Scientist: The target is a metal-dependent protein hydrolase from Mesangiospermae: LWQWKLHLFELEQELKTDPLTKYVLYEDERSKGWRVQAVSVAPDRFESRKALPEKWRGMRDDELSKETGIPGCVFIHMSGFIGGNKTYEGALEMARAALKC

The starting nanobody, numbered sequentially, is: QVQLQESGGGLVQAGGSLRLSCAASGTTIKNDDMGWYRQAPGKQREWVAGIFLLNQIAYADFVKGRFTISRDNAKNTVFLQMNSLKPEDTAVYYCNRITPETLDENRPWGKGTQVTVSS

Here is the predicted structure of the unmutated complex.
Amino acid sequence: LWQWKLHLFELEQELKTDPLTKYVLYEDERSKGWRVQAVSVAPDRFESRKALPEKWRGMRDDELSKETGIPGCVFIHMSGFIGGNKTYEGALEMARAALKC
Amino acid sequence: QVQLQESGGGLVQAGGSLRLSCAASGTTIKNDDMGWYRQAPGKQREWVAGIFLLNQIAYADFVKGRFTISRDNAKNTVFLQMNSLKPEDTAVYYCNRITPETLDENRPWGKGTQVTVSS
């Protein structure tokens, strides 16, 4: 579900989730592409639980797809906070690859 | 036909504060990832701050706690509160969506809002 509720952190506390969610995937309404977004350590913190890999930040399109080995990559922002792929499957692969870094 | 309008810039002494606004008209931005960028004369445009899904926020390293990005969905507006301004913050400031598509000639930037910080 791309419309995330502000209850993620409350639910994690209640369920004592381990390991915690590192990334959320959602479809961008405008482009219909898919985004991968890092989740912060807490609702009032800016630090990511696991930022997207530094080696991919600032890369786009074919260069990023070559570097990741994943077709359809669109970008990974310099912040490491968000990236995108043309497809859901590609975004999922990006998240999985980022988890292994 | 303006979709994003930057305002709130001006001339301010070092150490001062300004609040920039990015008002959207003819479109909504509540579900968009939004960013502030700046461009000083003779330099490339650089990202300053972003606000994302779940109201998650990120800043460029040079911000160092001096700026705060926020969003008011009822006003369809994104803000940048800039405190402790330094002369090196002098630039034209732009807002835009953080989009997944590649850069092309049709990526619109507004006129921006000038921030000038005197020493």

Colleague: All structures and outcomes here are computed predictions, not measurements.

Scientist: The first mutant is I57→L/P100→I. In CDR2, I57 rests on the target's F46; in CDR3, P100 meets its V74 and F75. Does predicted binding drop?

Colleague: Yes, and no reliable pose emerges. Proline's rigidity may matter, but neither mutation is isolated.

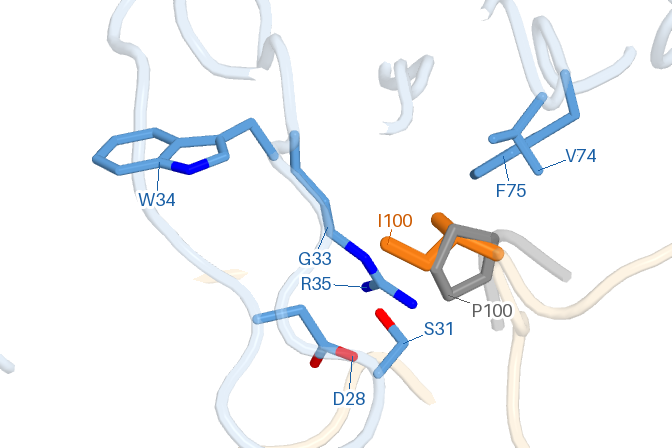
P100→I near target V74 and F75, with the old side chain gray, the new orange and target residues blue. Dashes in these pictures mark polar contacts in a single prediction; a bond that most other predictions lack is treated as absent in the text.

Scientist: Could D32→Y/T102→N cost some grip? D32, in CDR1, forms a salt bridge with target R30; T102 has no steady partner.

Colleague: Yes, the predicted grip loosens, with no dependable pose. Losing the charge opposite that arginine is a plausible cause.

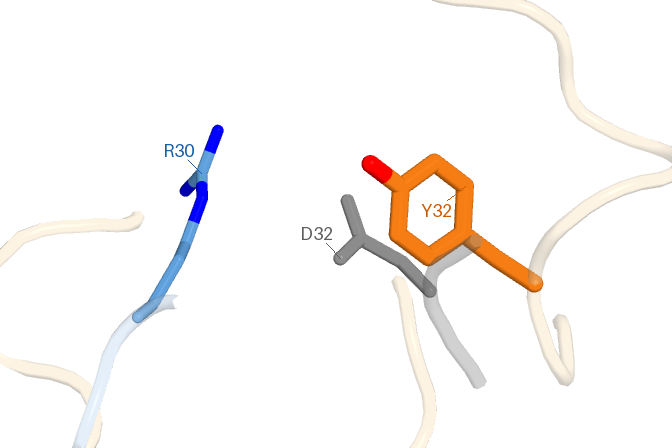
D32→Y beside target R30.

Scientist: Does L53→Q/Q56→M/R97→M/L103→M strengthen or weaken the complex? The old residues touch target Y26, F81, R30 and R60, respectively.

Colleague: It strengthens the modelled complex and becomes the working design. Q53 keeps Y26 and adds a backbone hydrogen bond with target Q37. M56 reaches target V39, and M103 settles against G58, F75, I76 and H77. M97 meets R30 without arginine's like charge. Relieved repulsion and better packing probably share the credit.

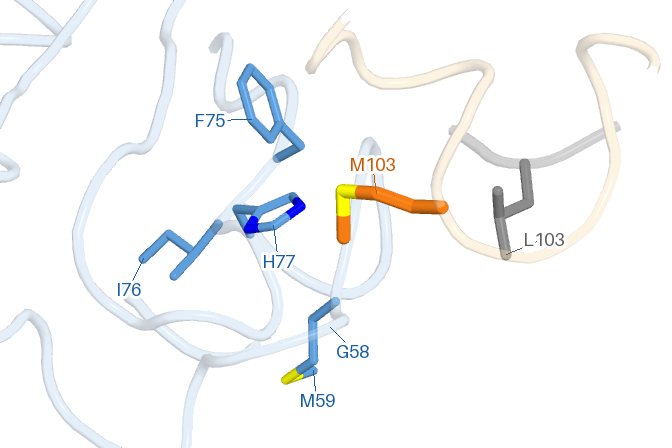
L103→M near target G58, F75, I76 and H77, with the old binder laid onto the new pose.

Scientist: Is N31→D/I98→G/T99→H/E101→R an improvement? N31 hydrogen-bonds to target E29. I98 touches target H77 and has a backbone hydrogen bond with R35. T99 and E101 graze target R35 and R60.

Colleague: No, a large predicted step backward. H99 finds target F75, but the pose shifts, D31 loses E29, and G98 loses the R35 bond and most H77 contact. Glycine may leave the loop poorly anchored.

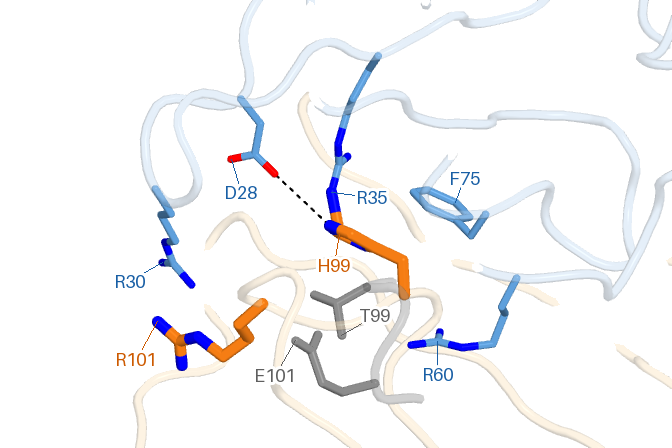
T99→H/E101→R near target R30, R35, R60 and F75.

Scientist: Judge N31→K/F52→I/I57→L/I98→V. F52 lies against target Q37, F81 and I82; the others have the partners already described. Does binding drop?

Colleague: Yes, sharply in the prediction. With no trustworthy pose, contacts cannot explain it.

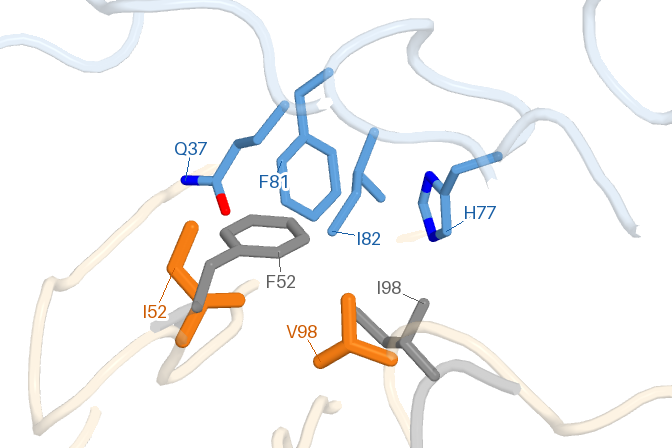
F52→I/I98→V near target Q37, H77, F81 and I82.

Scientist: Could N31→Y/L54→Q loosen the hold? N31 bonds to target E29, and L54 leans on target K5.

Colleague: Yes, the modelled hold loosens. Q54 hydrogen-bonds to the backbone of target L1, but Y31 only brushes R30. The pose shifts, and binder T28 and D32 lose contacts with R30, which may outweigh the new bond.

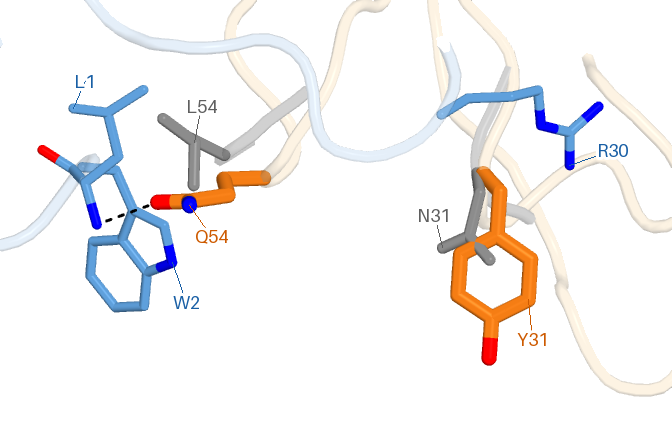
L54→Q/N31→Y near target L1, W2 and R30, with the old binder laid onto the new pose.

Scientist: What does F52→G/I57→T do to the complex? F52 covers target Q37, F81 and I82, and I57 sits on F46.

Colleague: It is predicted to strengthen it, giving a new working design. Both new residues make only faint contact, but the binder shifts, and its T27, Q53 and M56 gain hydrogen bonds with target R30, D28 and Q37, respectively. Removing bulk may allow better seating.

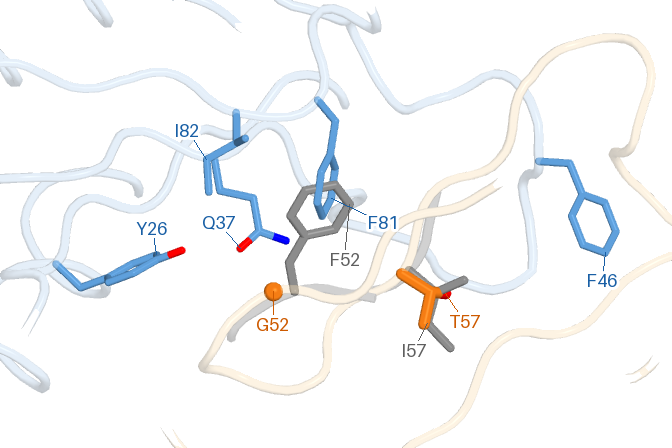
F52→G/I57→T near target Q37, F46, F81 and I82.

Scientist: Does D33→P/M97→R improve on that? D33 hydrogen-bonds to target Y26, forms a salt bridge with R35 and touches I82. M97 now lacks a steady contact.

Colleague: No, it's a predicted step backward. P33 keeps only I82, and R97 puts positive charge beside target R30 again. Either could hurt.

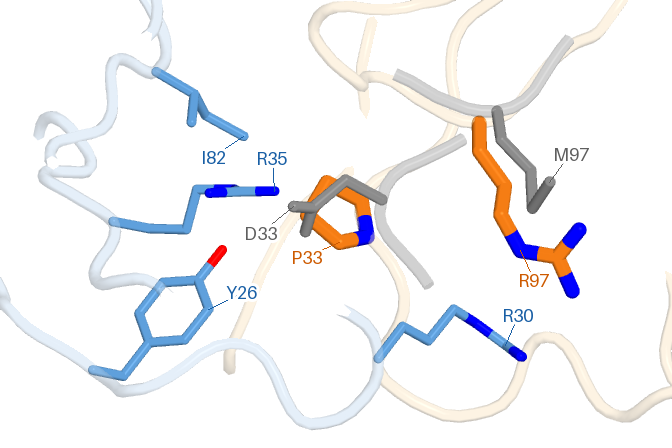
D33→P/M97→R near target Y26, R30, R35 and I82.

Scientist: Take D33→T/G50→R/I98→L/D104→S. D33 and I98 both hold target R35, while G50 and D104 skim target F81 and R60. Does binding fall?

Colleague: Yes, predicted binding falls steeply, and no credible pose remains. Losing D33's charge or crowding F81 with arginine might be responsible.

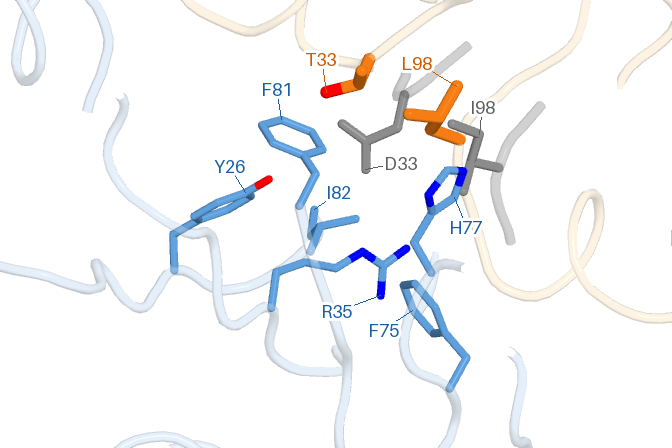
I98→L/D33→T near target Y26, R35, H77 and F81.

Scientist: Could N31→S/D33→E/I98→F/T99→G cost grip? N31 and T99 graze target D28 and R35. D33 holds target Y26 and R35, and I98 holds R35, H77 and F81.

Colleague: Yes, the computed grip loosens. E33 keeps aspartate's bonds but sits near the like-charged target D28. F98 touches the hydrophobic patch yet loses the backbone bond with R35. Side-chain size may matter alongside chemistry.

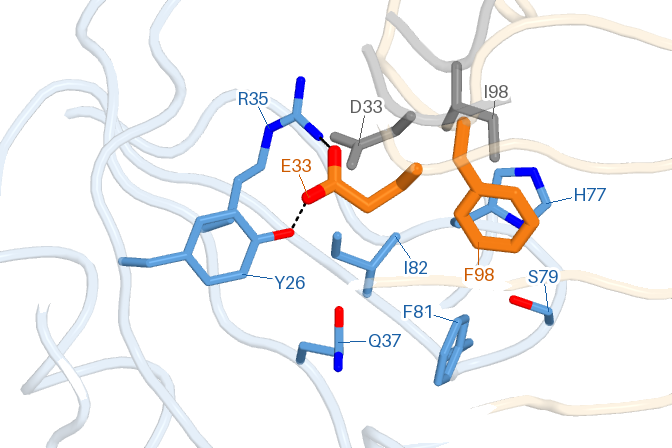
D33→E/I98→F near target Y26, R35, H77, F81 and I82.

Scientist: Is the complex stronger or weaker with I51→T/N106→S? I51 just brushes target F81, and N106 has no steady partner.

Colleague: Stronger in the prediction, so this becomes the working design. Neither new residue adds contact. Binder Q53 trades its bond with target D28 for a backbone bond with Q37, which M56 now also rests against. The benefit may be indirect; the contacts don't clearly explain it.

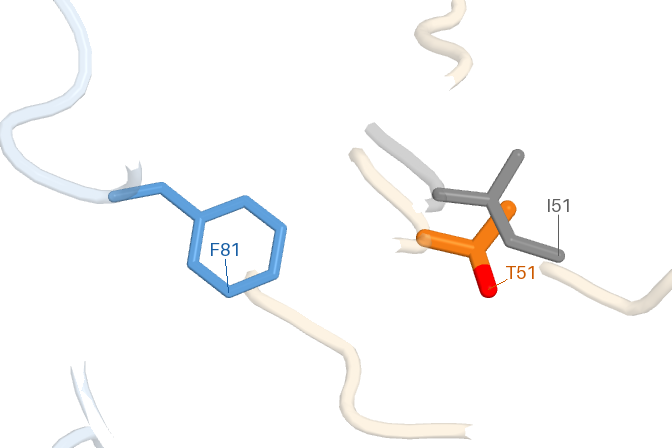
I51→T beside target F81.

Scientist: Is D32→A/T57→S an improvement? D32 pairs with target R30, though near the like-charged D28. T57 lightly touches target S40, F46 and F81.

Colleague: No, it's predicted to be much worse. S57 still grazes F81, but A32 has no steady contact, and binder T28 also loses R30. The salt bridge seems worth the nearby repulsion.

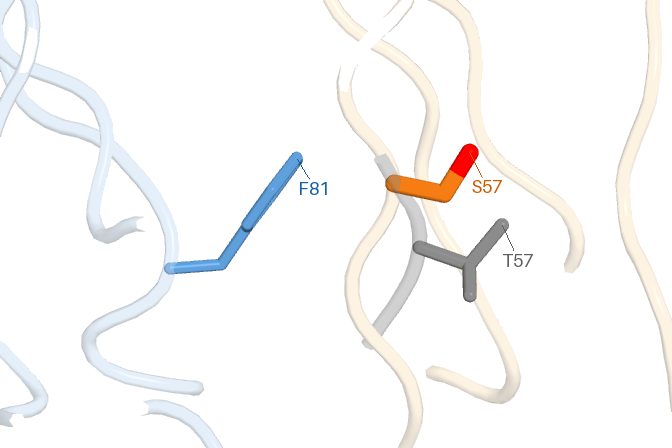
T57→S beside target F81.

Scientist: Judge D33→N/E101→Q. D33 engages target Y26, R35 and I82, while E101 skims R60. Does binding drop?

Colleague: Yes, predicted binding drops heavily, with no convincing pose. Amides roughly preserve shape but remove charge, so I suspect the R35 salt bridge, though E101 changes too.

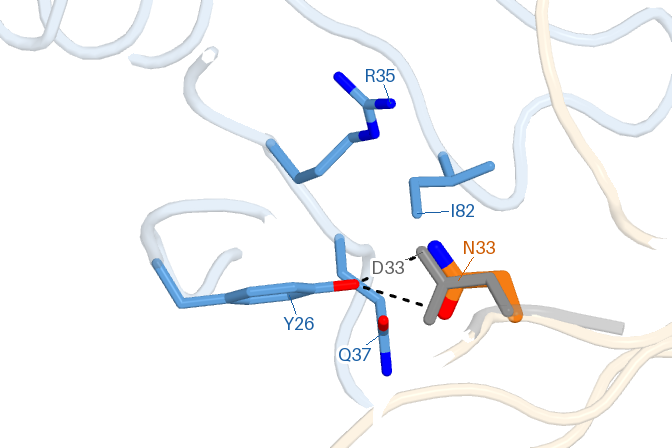
D33→N near target Y26, R35 and I82.

Scientist: Could M56→D/A58→M weaken the grip? M56 lies against target K5, Q37 and V39, and A58 against F81.

Colleague: Yes, the modelled grip slackens. D56 hydrogen-bonds to target S40 and forms a salt bridge with R49, while M58 touches R49, G80 and F81. But binder T28 and D32 lose contacts with R30, so gains in one loop may come at another's expense.

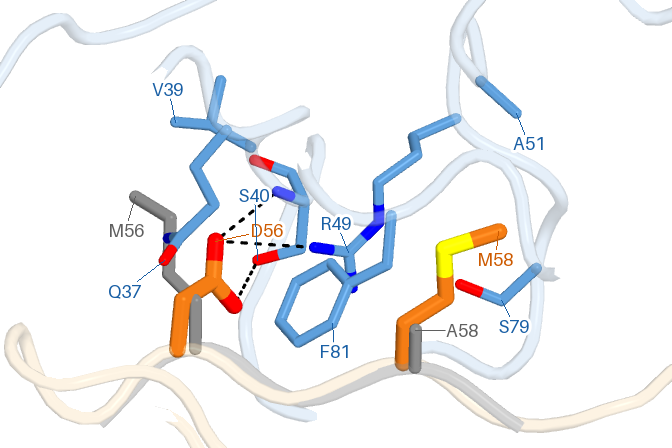
M56→D/A58→M near target V39, S40, R49 and F81.

Scientist: Does Q53→L/M97→R strengthen or weaken things? Q53 touches target Y26 and has the backbone bond with Q37. M97 rests on target R30.

Colleague: It weakens the predicted complex greatly, despite new CDR3 bonds with target R60. L53 keeps both contacts, so R97's repulsion from R30 is the likelier cause.

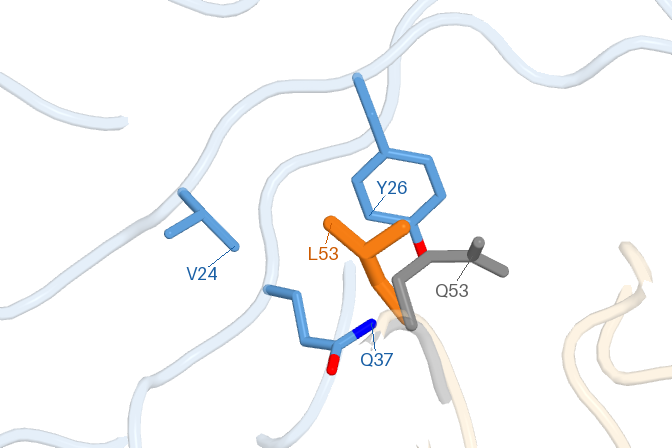
Q53→L near target V24, Y26 and Q37.

Scientist: Does T27→I/I98→L beat the working design? T27 grazes target R30. I98 bonds with R35 and nestles against H77, F81 and I82.

Colleague: No, it's a large predicted setback. I27 leans on R30, but binder D32 loses its packing there. L98 loses I82 and the R35 backbone bond. Isoleucine's branching near the backbone may help position the loop.

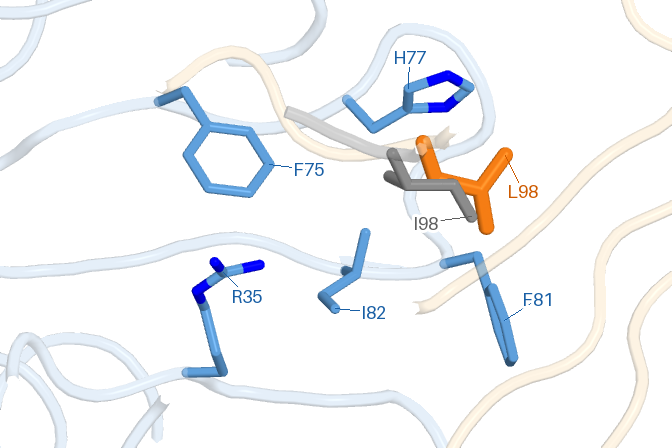
I98→L near target R35, H77, F81 and I82.

Scientist: Which design is best overall?

Colleague: The one carrying I51→T/F52→G/L53→Q/Q56→M/I57→T/R97→M/L103→M/N106→S. It is predicted to bind far better than the start, with moderate confidence in its interface.

Its sequence is: QVQLQESGGGLVQAGGSLRLSCAASGTTIKNDDMGWYRQAPGKQREWVAGTGQLNMTAYADFVKGRFTISRDNAKNTVFLQMNSLKPEDTAVYYCNMITPETMDESRPWGKGTQVTVSS

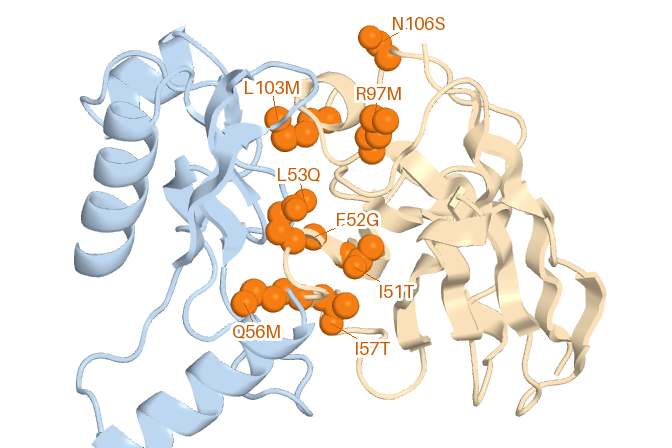
The final complex, with the target pale blue, the binder pale orange and side chains that differ from the start as orange spheres.

Scientist: What does this target want from a binder?

Colleague: The predictions favor aspartates at binder positions 32 and 33, facing target R30 and R35, with D33 also bonding to Y26. They favor isoleucine at 98, against target H77, F81 and I82, and a neutral residue such as methionine at 97, beside R30.

P100 and M103 cover the patch around target R60 and F75, and framework Y37 and W47 meet its H77. In CDR2, the favored combination has small residues at 52 and 57, with Q53 and M56 by target Q37.

The predictions argue against positive charge at 97, replacing D32, D33 or I98, and gaining peripheral bonds at the expense of target R30. Since every mutant combines mutations, these preferences for single positions remain inferences.